# Nanobody design against a BolA-like protein from Filarioidea

Target, the BolA-like protein (possibly a single domain of it): MNVTLQKKLEMALKPTHLSVEDFSDGCGLKFRLVIVSDSFDNKTTLASHRLVYDVLKEEMQAIHALEIKTYTPEKWNAIDESEKTKTVY

Starting nanobody, numbered sequentially along the chain: EVQLVESGGGLVQPGGSLRLSCTASGMDSSNNYLGWYRQAPGNQRELAATIDSGGGTEYADSVKGRFTISRDKNTVYLQMNSLKPEDTAVYYCHLLLIKNPYTISWYWGQGTQVTVSS

This is the structural model for those sequences.
Amino acid sequence: MNVTLQKKLEMALKPTHLSVEDFSDGCGLKFRLVIVSDSFDNKTTLASHRLVYDVLKEEMQAIHALEIKTYTPEKWNAIDESEKTKTVY
Amino acid sequence: EVQLVESGGGLVQPGGSLRLSCTASGMDSSNNYLGWYRQAPGNQRELAATIDSGGGTEYADSVKGRFTISRDKNTVYLQMNSLKPEDTAVYYCHLLLIKNPYTISWYWGQGTQVTVSS
Repeated sequence: MNVTLQKKLEMALKPTHLSVEDFSDGCGLKFRLVIVSDSFDNKTTLASHRLVYDVLKEEMQAIHALEIKTYTPEKWNAIDESEKTKTVY
Repeated sequence: EVQLVESGGGLVQPGGSLRLSCTASGMDSSNNYLGWYRQAPGNQRELAATIDSGGGTEYADSVKGRFTISRDKNTVYLQMNSLKPEDTAVYYCHLLLIKNPYTISWYWGQGTQVTVSS
């Protein structure tokens, strides 16, 4: 699943940074995504996440929970390095 | 922990009505969407209806005029009227939590079967 998510996101969104974290437990498949792509330019947060959902539509049938962070490269480069690591729990 | 508890599915004749409900618990954000996706055998899961925390609604074209989504805080309802055999599917409660400008979490319930059969 992790490799499939990574391949689909790379093909569809051509990200400058991509992180796919599997944090699944006994309750089902769970993933955290960090996606940096020009595809999110001029989009609301909701529109950006709907785009990611559409890319992963087949895989979503098996995923119980998904936490997604989306950035444009401009926003990603503007955030503090400590902020980039702060979102990992 | 986020939990979604669905109810209201069943067997109904064409032209009949059903009312689905879903209660979300464990939410840590007031900025959210509740709604319903559906999946017929052999098909992909598709949006049926959503409602945001401010009452804004969105419907799939295939259900407009027949389905009405509503919510009371953390409970979402789907009133399904004029049901057709094509509406036969598993209906999944869906929660989208917007935690901050960069972070959205998606959850699905276990699903409730709706069967429209003569």

All structures and binding effects here were computed, so treat them as predictions rather than measurements.

## Round 1: Y102G

Y102G ranked lower than the starting design, which remained the baseline. In the binder's CDR3, Tyr102 had rested against target Tyr71 and paired its backbone with Thr70. With glycine, the model could not place the binder reliably. Removing the ring and loosening the backbone may both have contributed.

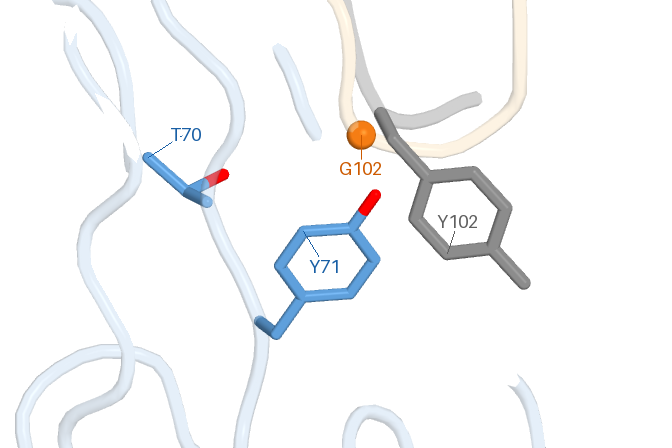
Y102G beside target Thr70 and Tyr71, with the old side chain gray, the new one orange and target residues blue. Dashes in these pictures mark polar contacts in a single prediction; the text follows the consensus of the predictions, so the two can differ.

## Round 2: I104K

With I104K, the modelled interaction got weaker, and the change was dropped. CDR3 Ile104 had touched Thr45, Leu46 and His49 on a target helix while hydrogen-bonding to the backbone of Ile68. Lysine gave no dependable complex, plausibly because a long, charged side chain was hard to fit between helix and strand.

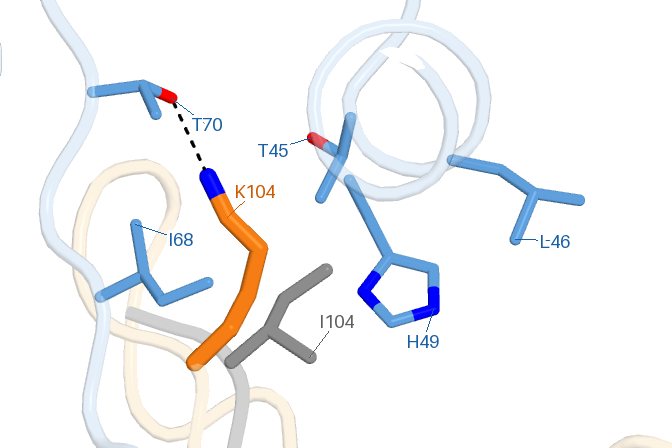
I104K with target Thr45, Leu46, His49, Ile68 and Thr70.

## Round 3: L96M and T103N

Together, L96M and T103N ranked about level with the baseline and were not kept. In CDR3, Met96 made fuller contact with target Leu46, which leucine had only grazed. Asn103 kept threonine's contact with target Lys69 but lost the one with Glu67, which now hydrogen-bonded to binder Tyr107. Gains and losses may have cancelled.

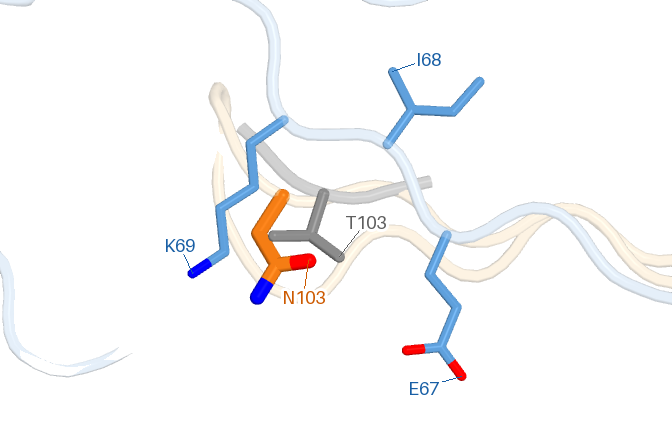
T103N with target Glu67, Ile68 and Lys69.

## Round 4: S105V and W106M

The design carrying S105V and W106M was predicted to bind better and became the baseline. CDR3 Ser105 had only brushed target Leu66 and Glu67, whereas valine settled against Glu67. Met106 gave up tryptophan's contact with target Tyr53 but kept the Ile68 contact and the backbone pairing with Leu66. Binder framework residues Gln39 and Gln44 gained contacts with target Gln61 and Lys57, respectively.

Valine's preference for strands may have helped, as may methionine's flexibility, but neither change was tested alone.

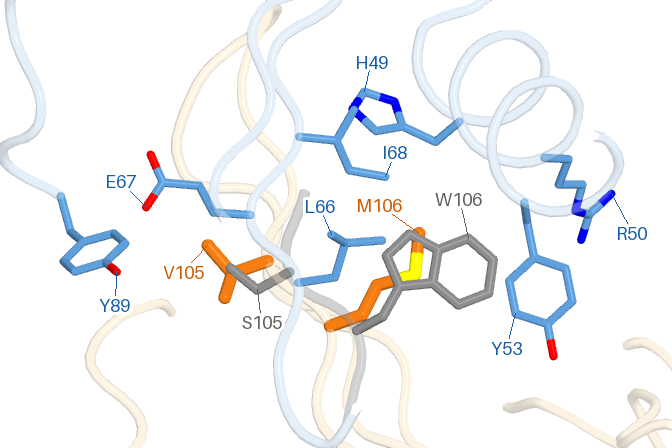
S105V and W106M with target residues including Tyr53, Leu66, Glu67 and Ile68.

## Round 5: L96E and Y102A

Combining L96E with Y102A ranked worse, so both were discarded. Binder Leu96 had been touching target Leu46, and binder Tyr102 had lain against Tyr71. No reliable binding arrangement emerged afterwards. A charge beside a hydrophobic residue and the loss of a ring were both plausible causes.

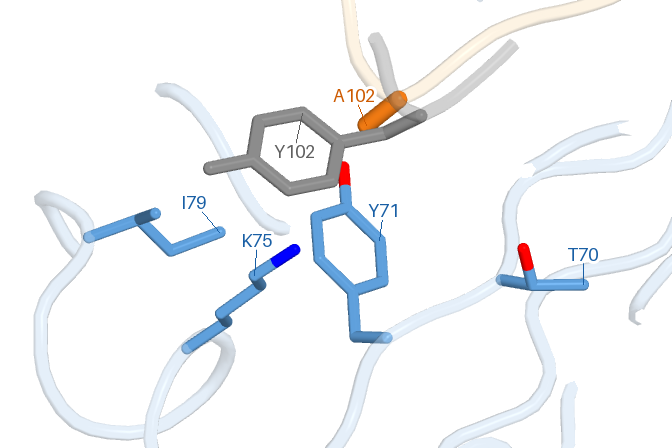
Y102A with target Thr70, Tyr71, Lys75 and Ile79.

## Round 6: E58W and T103D

E58W with T103D weakened the modelled interaction, and the baseline stood. The binder's CDR2 Glu58 had formed a salt bridge with target Arg50, while Thr103 had touched target Glu67 and Lys69. The new complex was too uncertain to interpret. Tryptophan could not supply that salt bridge, and aspartate may have been repelled by Glu67, but their effects could not be separated.

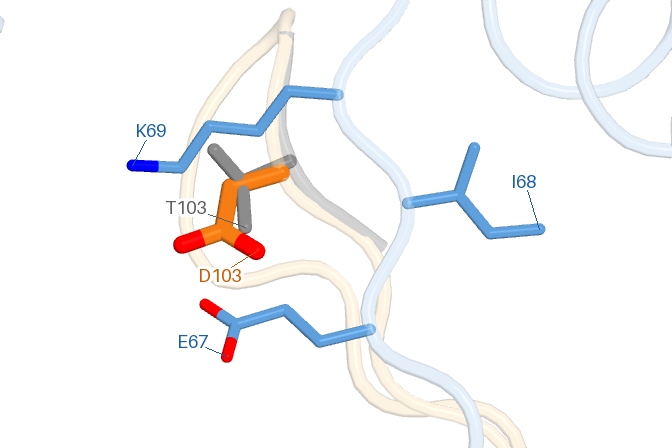
T103D with target Glu67, Ile68 and Lys69.

## Round 7: Y102H

Y102H ranked higher and was carried forward. Like tyrosine, binder His102 paired with the backbone of target Thr70 and leaned on Tyr71. It also added a side-chain hydrogen bond to the Thr70 backbone and a contact with Lys75. The smaller ring apparently preserved the packing while placing a nitrogen where it could bond.

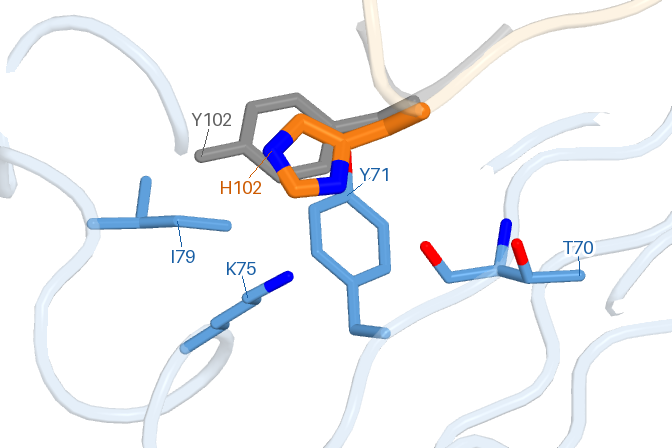
Y102H with target Thr70, Tyr71, Lys75 and Ile79.

## Round 8: I104T

After I104T, the design ranked far higher and became the new baseline. Binder Thr104 lost isoleucine's contacts with target Thr45 and Leu46, but it still touched His49, now hydrogen-bonded to it, and kept the backbone pairing with Ile68.

Binder Leu96 switched from target Leu46 to His49, binder Met106 also reached His49, and binder Thr103 gained a hydrogen bond to Lys69. Framework Arg45 lost its hydrogen bond to the target's Gln61 backbone. Threonine is branched like isoleucine but smaller and polar, which probably let CDR3 close around His49.

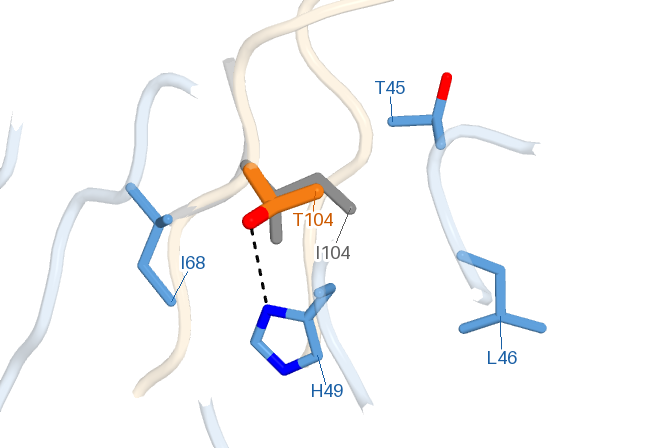
I104T with target Thr45, Leu46, His49 and Ile68.

## Round 9: L96Y and H102W

The pair L96Y and H102W was predicted to bind far worse and was set aside. Binder Leu96 had contacted target His49, and binder His102 had engaged Thr70 and Tyr71. With larger residues at both positions, the model found no trustworthy placement. Crowding at either site could have been responsible.

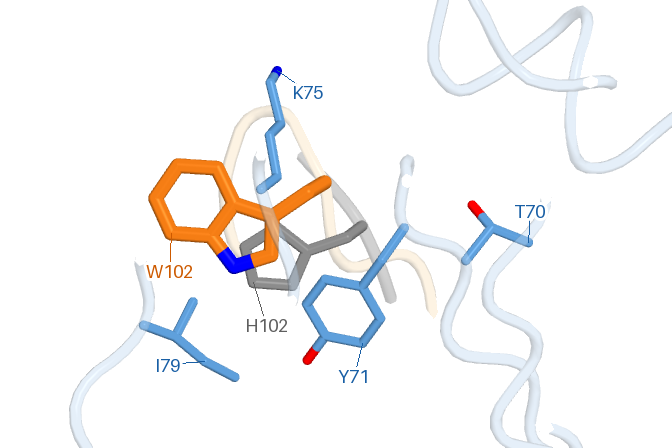
H102W with target Thr70, Tyr71, Lys75 and Ile79.

## Round 10: Y33N

Y33N ranked much lower and was not adopted. In CDR1, Tyr33 had lain against target Leu46, while asparagine made no consistent target contact. Binder Leu96 moved from target His49 to Tyr53, binder His102 and Thr104 gained hydrogen bonds to His49 and Tyr53 respectively, and framework Tyr37 and Arg45 lost their contacts with Tyr53 and Gln61. This rearrangement suggested that the ring had helped position the whole binder.

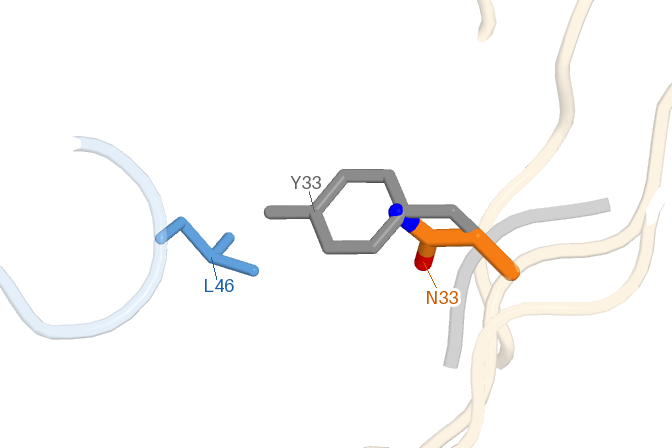
Y33N beside target Leu46.

## Round 11: L96S and T103K

The modelled interaction became much weaker with L96S and T103K, so neither was retained. Binder Ser96 lost leucine's contact with target His49. Binder Lys103 formed a salt bridge with target Glu67, but it also brought a positive charge close to Lys69, where threonine had made a hydrogen bond. Binder Met106 lost contacts with target Tyr53, Met60 and Leu66 while gaining Ile68. Lost packing, repulsion or both may have outweighed the salt bridge.

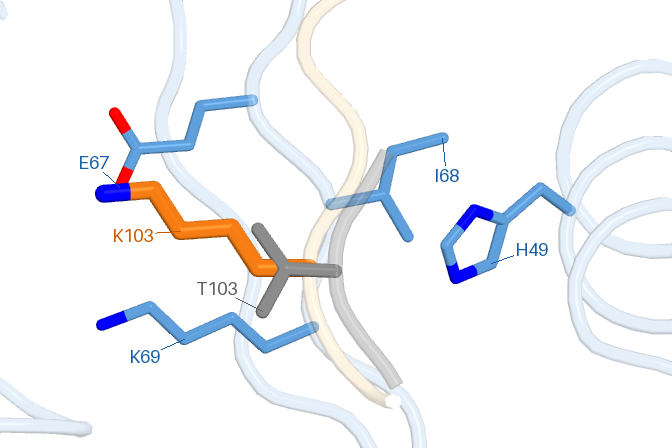
T103K with target His49, Glu67, Ile68 and Lys69.

## Round 12: M106L

M106L left the ranking essentially unchanged, and methionine stayed. Binder Leu106 kept the contacts with target His49, Met60 and Leu66, including the backbone pairing. It no longer reached Tyr53, while framework Trp108 picked up target Met60. Either medium-sized hydrophobic side chain seemed to serve here.

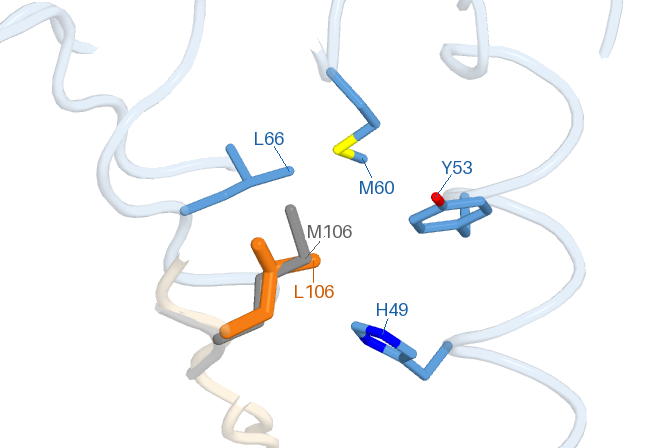
M106L with target His49, Tyr53, Met60 and Leu66.

## Round 13: T104D

T104D ranked far worse, and threonine was retained. Binder Thr104 had touched and hydrogen-bonded to target His49, but aspartate left the complex poorly defined. Along with the lysine result, this suggested that the site tolerated neither charge, perhaps because shedding water there was too costly.

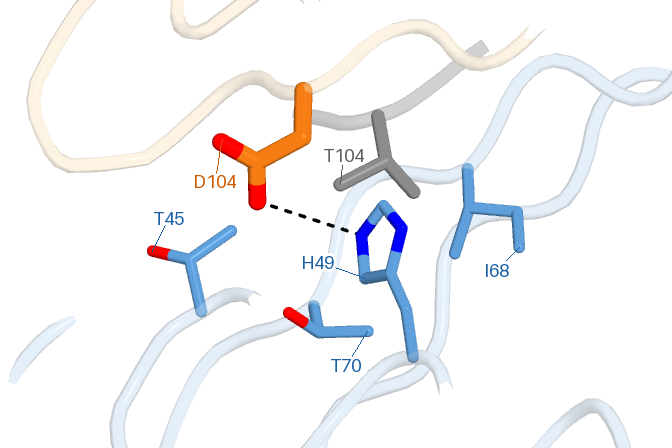
T104D with target Thr45, His49, Ile68 and Thr70.

## Round 14: Y33I and H102E

With Y33I and H102E, predicted binding was far worse, and the baseline held. Binder Ile33 scarcely reached target Leu46, tyrosine's former partner. Binder Glu102 kept the Thr70 pairing and Tyr71 contact, and added a salt bridge to target Lys75 and a backbone hydrogen bond to His49. However, binder Arg45 and Leu96 lost their contacts with Gln61 and His49, and Thr103 lost its bond to Lys69. The resemblance to Y33N pointed toward position 33, though glutamate could have shared the blame.

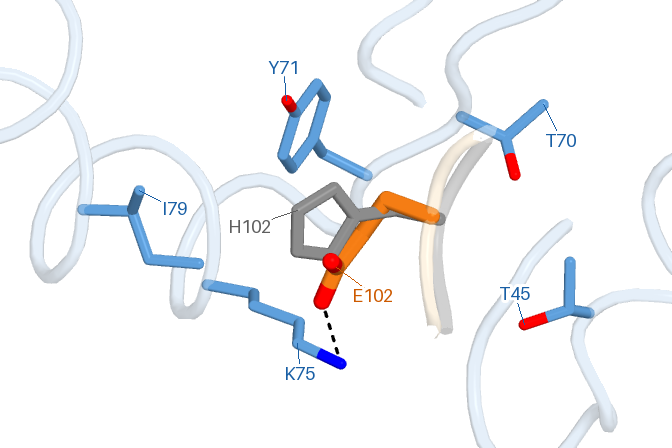
H102E with target Thr45, Thr70, Tyr71, Lys75 and Ile79.

## Round 15: T103Y

T103Y ranked about the same and was not carried forward. Binder Tyr103 still touched target Lys69, but hydrogen-bonded to Glu67 where threonine had bonded to Lys69. Binder Trp108 also gained contact with target Met60. The position apparently had room for a ring, and exchanging hydrogen-bond partners brought no net benefit.

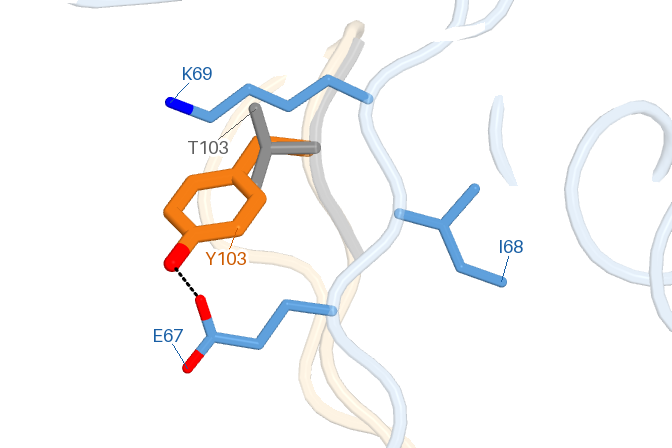
T103Y with target Glu67, Ile68 and Lys69.

## Round 16: I98Q

I98Q made the modelled interaction much weaker and was rejected. Both isoleucine and glutamine touched target Thr45 from this CDR3 position, so the direct contact did not explain the drop. Elsewhere, binder Gln44 lost target Lys57, and binder Thr103 lost its hydrogen bond to Lys69. Isoleucine may have been supporting the loop's shape.

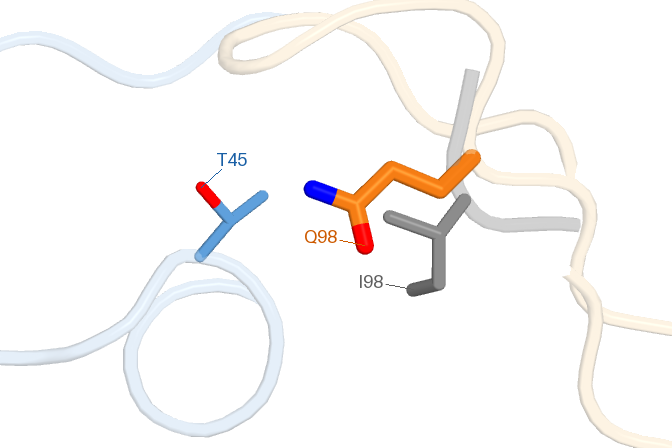
I98Q beside target Thr45.

## Round 17: L96Y

On its own, L96Y ranked far lower, leaving the baseline in place. Binder Tyr96 contacted target Leu46 and Tyr53 instead of His49. Binder Gln39 and Arg45 lost their hydrogen bond and packing, respectively, with target Gln61, and Thr103 lost its bond to Lys69. The ring probably displaced the binder, and it could have accounted for the drop in round 9 without any help from H102W.

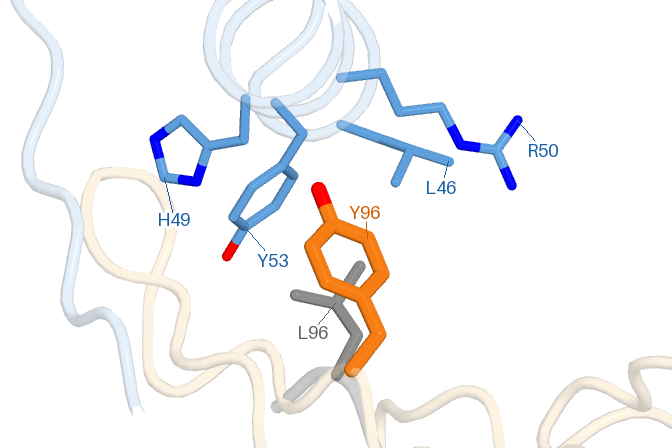
L96Y with target Leu46, His49, Arg50 and Tyr53.

## The final design

The best design was the baseline set in round 8, carrying Y102H, I104T, S105V and W106M. It ranked far higher than the start, and its interface was predicted with confidence.

Final nanobody: EVQLVESGGGLVQPGGSLRLSCTASGMDSSNNYLGWYRQAPGNQRELAATIDSGGGTEYADSVKGRFTISRDKNTVYLQMNSLKPEDTAVYYCHLLLIKNPHTTVMYWGQGTQVTVSS

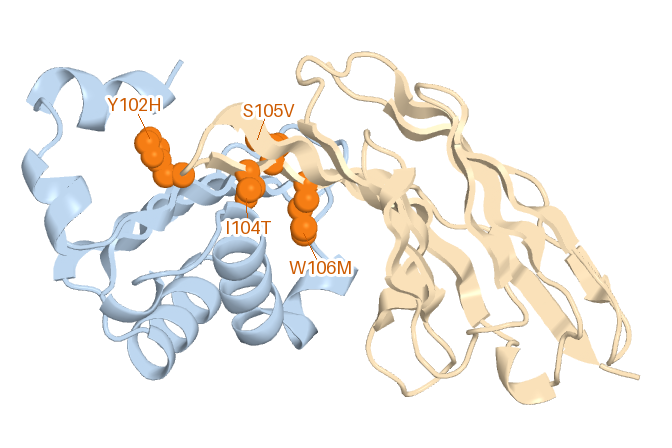
The final complex, with the target pale blue, the binder pale orange and side chains that differ from the start as orange spheres.

## What this target wants from a binder

The predictions favored a CDR3 running along the target's strand edge, with binder positions 102, 104 and 106 pairing backbones with target Thr70, Ile68 and Leu66. Framework Trp108 extended that pairing to His64.

The clearest gain came from a small, neutral hydrogen-bonding residue, threonine, at binder position 104 against target His49. Histidine was preferred at 102, and methionine or leucine suited 106, alongside valine at 105. Position 103 accepted threonine or tyrosine.

The models also favored keeping binder Tyr33 against target Leu46, Leu96 against His49 and Ile98 against Thr45. Further contacts came from binder Tyr37 at target Tyr53, binder Gln39 and Arg45 at Gln61, and salt bridges from binder Glu46 and Glu58 to target Lys57 and Arg50, though none was tested alone.

On the binder, the predictions argued against a charge at 104, glycine at 102, a bulky ring at 96, and polar amides at 33 or 98. Charges at 96, 102 and 103 appeared only in paired changes, but all those pairs ranked lower, even when a new salt bridge formed.